# Minibinder design against an Escherichia coli toxin-activating lysine-acyltransferase

This site on the E. coli toxin-activating lysine-acyltransferase presents an exposed strand, aromatic and aliphatic side chains, and a rim of polar and charged groups. A binder has to satisfy backbone hydrogen bonds and cover nonpolar surface without stranding polar atoms away from water. All structures and binding effects described here are computed, and none is measured.

Target sequence: YCWVRSQYWTEYAIQHNQIKFLFDSRGFPLAYITWAYLEADTEARLLRDPEFRLHPSEWNEDGRIWILDFCCKPGFGRKVIDYLIQLQPWGEGEVRWLSRRKKIVTYIPERLHKT

Starting binder sequence: QGRIHVFDASPHSSLAALRRRLRRIERELRRVRRSGDSADARFLERVREIFRLAIRSARARLQ

Predicted complex (target, then binder):
Amino acid sequence: YCWVRSQYWTEYAIQHNQIKFLFDSRGFPLAYITWAYLEADTEARLLRDPEFRLHPSEWNEDGRIWILDFCCKPGFGRKVIDYLIQLQPWGEGEVRWLSRRKKIVTYIPERLHKT
Amino acid sequence: QGRIHVFDASPHSSLAALRRRLRRIERELRRVRRSGDSADARFLERVREIFRLAIRSARARLQ
Repeated sequence: YCWVRSQYWTEYAIQHNQIKFLFDSRGFPLAYITWAYLEADTEARLLRDPEFRLHPSEWNEDGRIWILDFCCKPGFGRKVIDYLIQLQPWGEGEVRWLSRRKKIVTYIPERLHKT
Repeated sequence: QGRIHVFDASPHSSLAALRRRLRRIERELRRVRRSGDSADARFLERVREIFRLAIRSARARLQ
């Protein structure tokens, strides 16, 4: 089950090491997630262009953390997301993604809620 | 509750480890298809595709 649909080249996520796979203790896959670090102009294109494609050089622009693709075994979504938020494989900072309804979702880690 | 284990399909992952994971994914996909669970099958098909890409990338580095 994919919570975030992406039309990006996952091959570049692999090349940048901006992908994680999660397995259960029996070795069966539970989920995968990819992310990128987008500057404001790339973020604007992501939000406006339905034919948007992320170029290889745009995956790590030292910008905002965006979840680009997330697929999860049916029924495991919340547990997996809670685990990933704790793991923070993308590093510290505010994280964004598009919901299925094309709404921007923002997660701010608790330690960033205070100035 | 089962524990969650992270597998890092990075450029540093061994080709043998990737291939072992892919074989397990393909076996589970066949089982899920026989049971008719289409949502589980679609998920596994996507994971399989990504592991095939990772293996292709790892093979290219060895050449």

The 63-residue binder meets the target with a short strand, its flanking loops and two helices. Each design alters the binder and is compared with the reference, the best design so far, which is initially the starting sequence.

Design 1. Val47Leu enlarges a second-helix residue that rests on target Phe21 and Pro29. The substitution is predicted to be neutral and is not kept. Leucine retains both contacts and also reaches target Tyr32, so there appears to be room for another carbon, though little reward for it.

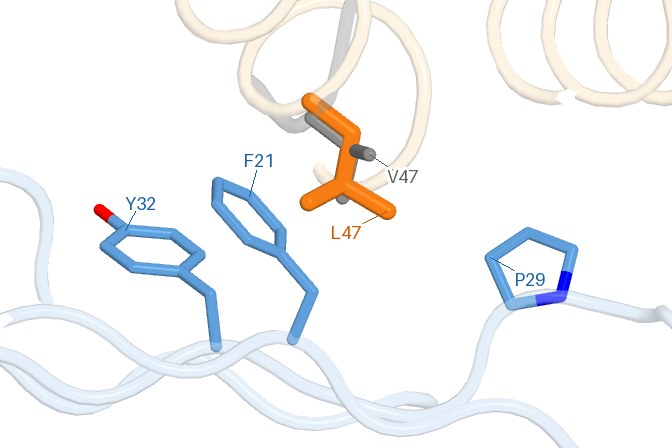
Val47Leu with target Phe21, Pro29 and Tyr32; close-ups show the old side chain in gray, the new one in orange and target residues in blue. Only one of the repeated predictions is pictured each time, with dashes for its possible hydrogen bonds; only those that persist from model to model count as bonds in the text.

Design 2. Arg21Glu reverses the charge of a first-helix residue lying against target Phe23. This design is expected to be a weaker binder and is dropped. Glutamate only grazes target Phe23 and Gly27, and binder His5 loses contact with target Ser25. A carboxylate is probably a poor neighbor for the aromatic ring.

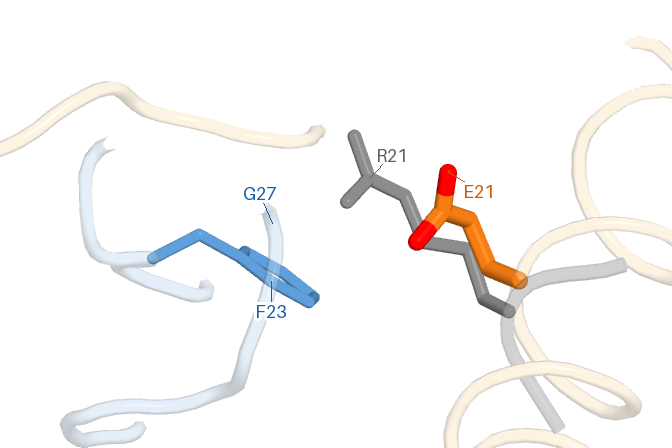
Arg21Glu with target Phe23 and Gly27.

Design 3. Asp8Ser replaces a loop residue salt-bridged to target Lys20, and Asp40Thr replaces a second-helix residue touching target Pro74. The pair is favored by the calculation and becomes the reference. Ser8 hydrogen-bonds to target Lys20, while Thr40 lies against target Lys73. Binder Val6 also gains contact with target Leu87, and binder Ile50 with target Ile14. Shedding two carboxylates may lower the cost of displacing water, but neither substitution can be credited alone.

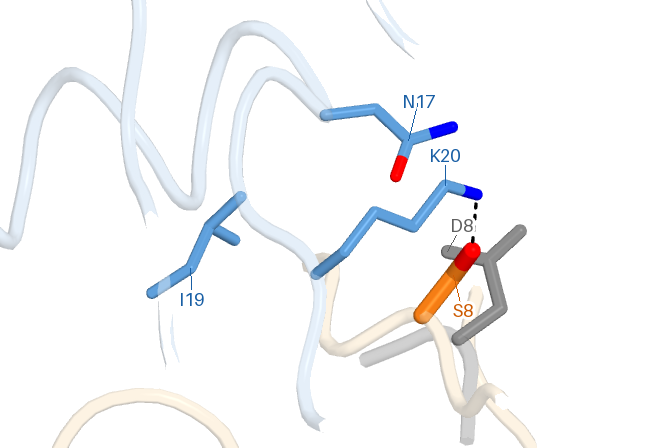
Asp8Ser with target Asn17, Ile19 and Lys20.

Design 4. Phe7Ile alters a strand residue that shares a backbone hydrogen bond with target Phe21 and contacts both that ring and target Phe23. It comes with Arg21Met, also beside target Phe23. Together they are expected to reduce affinity, and the reference stands. Ile7 keeps only the Phe23 contact, Met21 hardly reaches that ring, and binder Ser10 and Pro11 lose contacts with target Asn17 and Gln15. Poorer strand pairing is a plausible cause, although methionine may contribute.

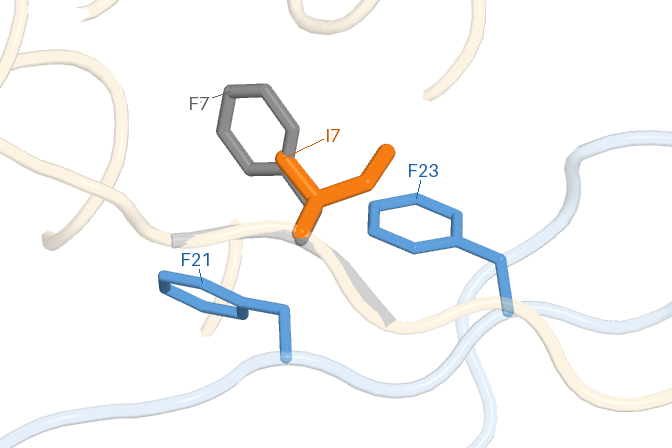
Phe7Ile with target Phe21 and Phe23.

Design 5. Ile4Phe enlarges a loop residue set among target Leu22, Leu30, Lys79 and Tyr83. Arg46Gln replaces a second-helix residue that hydrogen-bonds to target Tyr32 and forms a salt bridge with target Asp69. Predicted affinity is essentially unchanged, so neither is retained. Phe4 has the same partners as isoleucine, whereas Gln46 only brushes target Cys2, Tyr32 and Cys71. The backbone bond from binder Arg3 to target Ser25 also disappears. Either these polar links add little, or the larger ring offsets their loss.

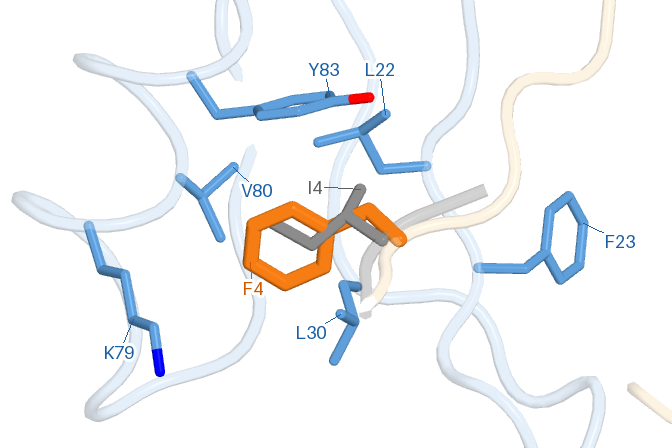
Ile4Phe with target Leu22, Leu30, Lys79 and Tyr83.

Design 6. Arg24Met replaces a first-helix residue that hydrogen-bonds to the backbone of target Arg26 and touches target Gly27. Val47Glu introduces a charge against target Phe21 and Pro29. The design is predicted to bind more weakly and is set aside. Met24 settles on target Phe28, and Glu47 keeps valine's partners. A carboxylate held against nonpolar rings is the likelier cost, but the lost hydrogen bond could also matter.

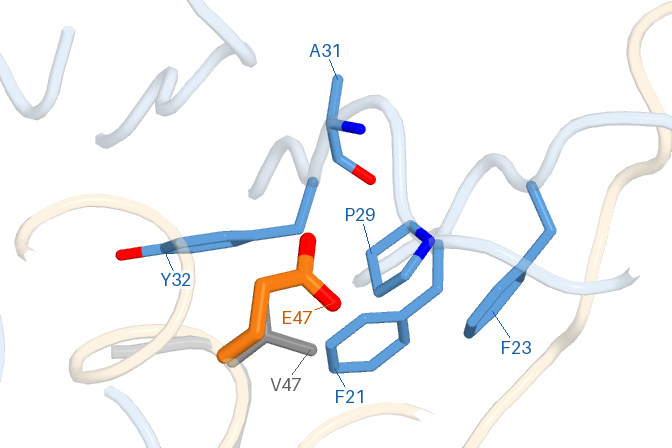
Val47Glu with target Phe21, Phe23, Pro29 and Tyr32.

Design 7. Val6Pro changes a strand residue in contact with target Lys20, Leu22, Tyr83 and Leu87. It is predicted to be beneficial and joins Ser8 and Thr40 in a new reference. Pro6 touches only target Lys20, and binder Ile50 loses target Ile14, so contacts do not explain the gain. Proline may restrict the backbone to a shape suited to pairing, which here uses the neighboring binder residues His5 and Phe7.

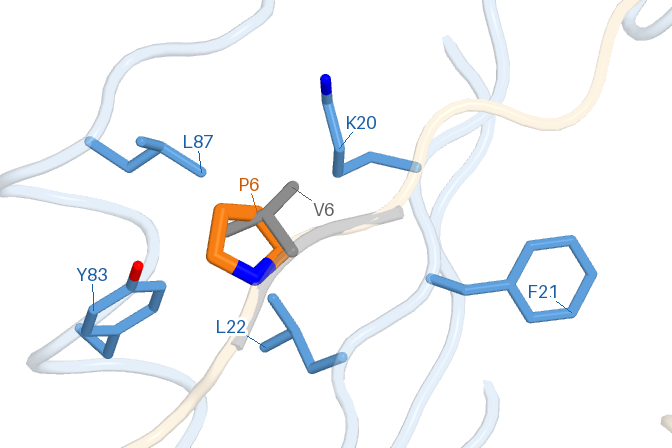
Val6Pro with target Lys20, Leu22, Tyr83 and Leu87.

Design 8. Arg21Glu, at the contact with target Phe23, is combined with Ile25Thr, one helical turn along and against target Pro29. The combination is strongly disfavored by the calculation and is discarded. Glu21 still lies on Phe23, but Thr25 has little contact with Pro29. Both substitutions bring oxygen atoms to nonpolar surface, and their shares of the penalty cannot be separated.

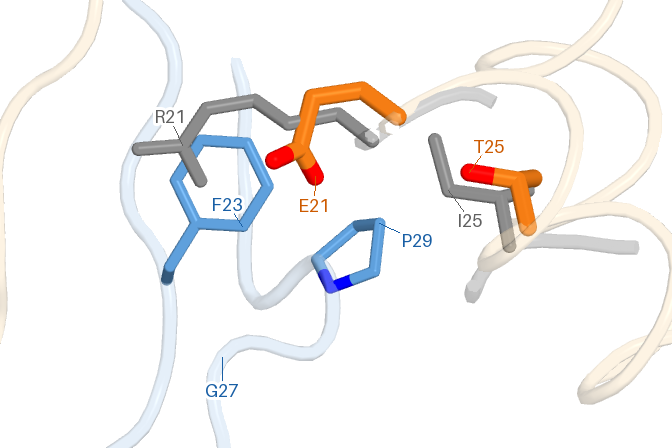
Arg21Glu and Ile25Thr with target Phe23, Gly27 and Pro29.

Design 9. Arg21Glu is now made alone in the Pro6 reference, where arginine still rests on target Phe23. The result is expected to be a much weaker binder and is not kept. As in design 2, glutamate skims target Phe23 and Gly27, and binder His5 leaves target Ser25. Binder Ile50 regains target Ile14 to no avail. The acid is thus sufficient for a large predicted loss without Thr25.

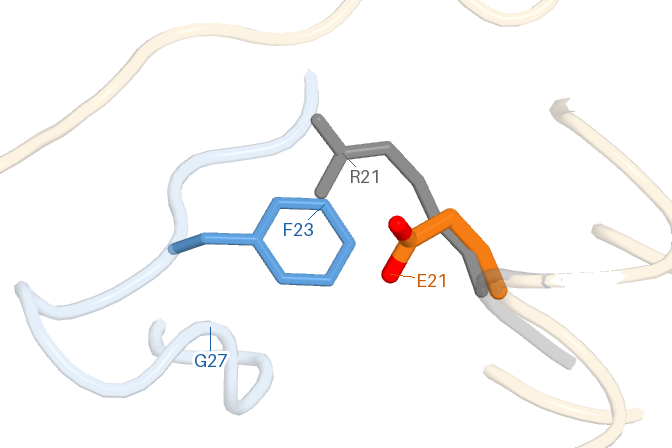
Arg21Glu with target Phe23 and Gly27.

Design 10. Ile4Tyr places a phenol where isoleucine meets target Leu22, Leu30, Lys79 and Tyr83. Its predicted effect is neutral, leaving the reference in place. Tyr4 exchanges target Lys79 for Val80 and keeps the other partners. Nearby contacts rearrange, with binder Pro6 reaching target Leu87 and binder Phe7 losing its packing against target Phe21. This patch seems to accept a ring without preferring one.

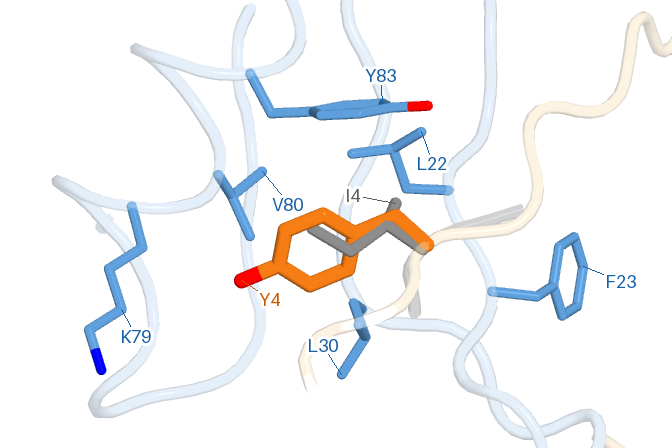
Ile4Tyr with target Leu22, Leu30, Lys79, Val80 and Tyr83.

Design 11. Phe7Leu removes the ring that contacts target Phe21 and Phe23, at a residue backbone-bonded to Phe21. Ser10Asn alters a loop residue touching target Asn17. This design is predicted to bind far more weakly and is dropped. The strand slips by two residues: Leu7 bonds to the backbone of target Phe23 in place of binder His5, and binder Ala9 pairs with target Phe21. Binder Ile4 loses target Leu22 and Tyr83, and Asn10 scarcely meets Asn17. Phe7 may help fix the strand's alignment, though Ser10Asn could share responsibility.

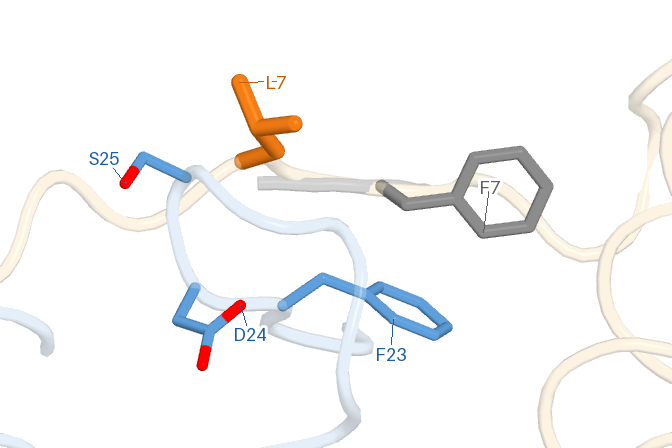
Phe7Leu with target Phe23, Asp24 and Ser25, with the old binder laid onto the new pose.

Design 12. Arg21Pro puts a small, uncharged ring at the first-helix contact with target Phe23. The calculation neither favors nor disfavors it, and arginine stays. Pro21 maintains that contact, although binder Thr40 loses target Lys73. Positive charge therefore seems unnecessary at position 21, and the glutamate penalty more likely comes from adding an acid.

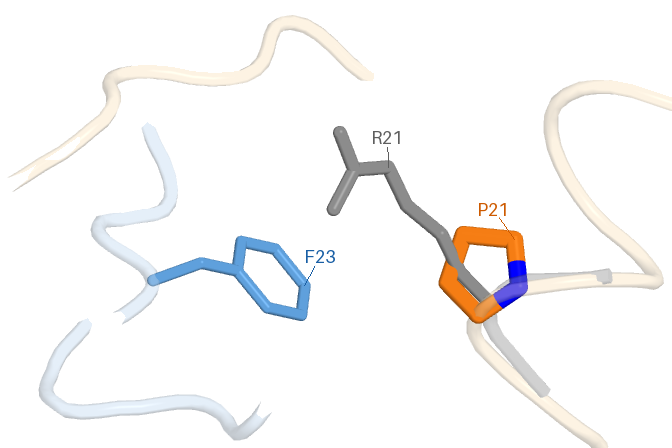
Arg21Pro with target Phe23.

Design 13. His5Thr changes a strand residue that is backbone-bonded to target Phe23 and touches target Ser25. Arg24Gly removes a side chain that, in this reference, only brushes target Arg26, Gly27 and Phe28. The pair is expected to leave affinity about the same and is not adopted. Thr5 preserves the backbone bond without the Ser25 contact, and Gly24 has no lasting partner. Position 5 probably contributes mainly through its backbone.

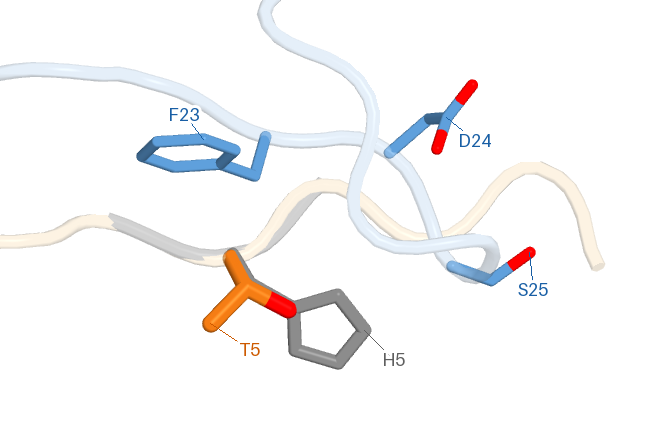
His5Thr with target Phe23, Asp24 and Ser25.

Design 14. Phe43Met replaces a second-helix ring nestled among target Pro29, Leu30, Ala31, Cys71, Cys72 and Lys73. The substitution is predicted to be neutral, so phenylalanine remains. Methionine gives up target Leu30 and Ala31 but reaches target Cys2, while binder Val32, Thr40 and Leu44 gain contact with target Phe28. A flexible nonpolar chain apparently serves this pocket about as well as a ring.

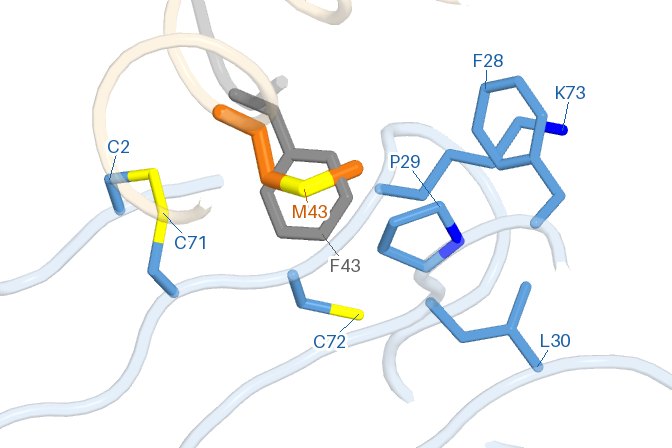
Phe43Met with target Cys2, Pro29, Leu30, Cys71, Cys72 and Lys73.

Design 15. Phe51Gln puts an amide in the second helix, where phenylalanine lies against target Phe21 and Phe23. It is predicted to be strongly deleterious and is discarded. Gln51 makes no persistent target contact. Binder Phe7 also loses its backbone bond and packing with target Phe21, and binder Pro6 leaves target Lys20. Phe51 thus appears both to cover the target's rings and to support the binder's strand.

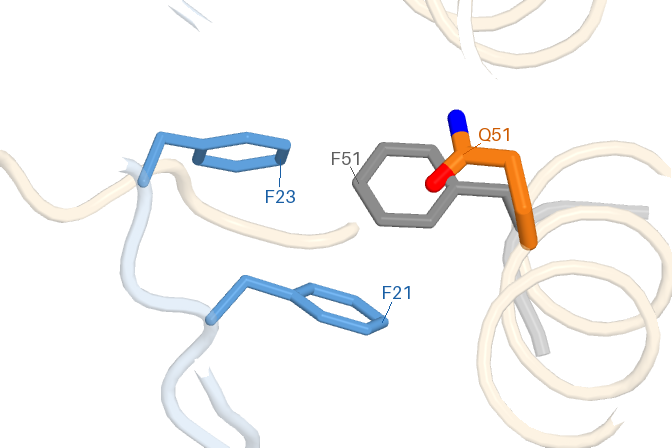
Phe51Gln with target Phe21 and Phe23.

Design 16. Phe7Leu again changes the strand contact with target Phe21 and Phe23, this time alongside Phe43Lys in the pocket formed by target Pro29 to Ala31 and Cys71 to Lys73. The pair is expected to reduce affinity sharply and is not kept. Leu7 retains its backbone bond to Phe21 but packs only against Phe23. Lys43 touches Cys71 and hydrogen-bonds to the backbone of Cys72, abandoning the rest of the pocket, and binder Ser8 loses its bond to target Lys20. Reduced nonpolar coverage at either position could be responsible.

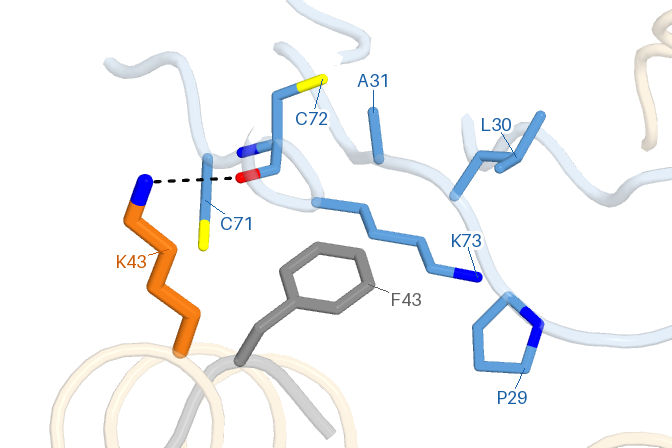
Phe43Lys with target Pro29, Leu30, Ala31, Cys71, Cys72 and Lys73.

The best design overall is design 7, which carries Val6Pro, Asp8Ser and Asp40Thr. It is predicted to bind much more tightly than the starting binder, and its interface is modelled with confidence.

Final binder sequence: QGRIHPFSASPHSSLAALRRRLRRIERELRRVRRSGDSATARFLERVREIFRLAIRSARARLQ

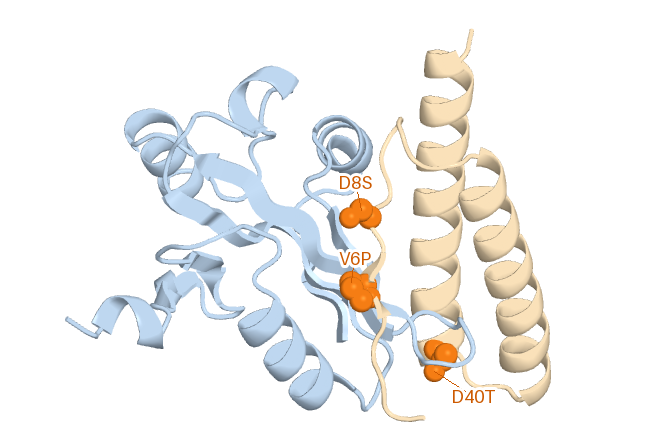
The final complex, with the target in pale blue, the binder in pale orange and the side chains that differ from the start as orange spheres.

The predictions favor a binder that pairs with the target's strand and covers its nonpolar face. Binder positions 5 and 7 supply backbone bonds to target Phe23 and Phe21, with proline preferred over valine between them. Phe51 against those two rings has the clearest support. Phe7 also looks worth keeping, since every design replacing it is disfavored, although each carries a second substitution. Nonpolar side chains suit position 43 (phenylalanine or methionine), position 47 (valine or leucine) and position 4 (isoleucine or an aromatic residue), while Ile25 and Ile50 cover target Pro29 and Tyr32 respectively. Serine at 8 and threonine at 40 are favored together over aspartates, and position 21 accepts arginine or proline.

The calculations argue most directly against glutamate at 21 and glutamine at 51. Threonine at 25, lysine at 43 and glutamate at 47 appear only in disfavored pairs, but they suggest the same lesson: keep polar and charged groups off the surface formed by target Phe21, Phe23 and Pro29 and out of the adjoining pocket.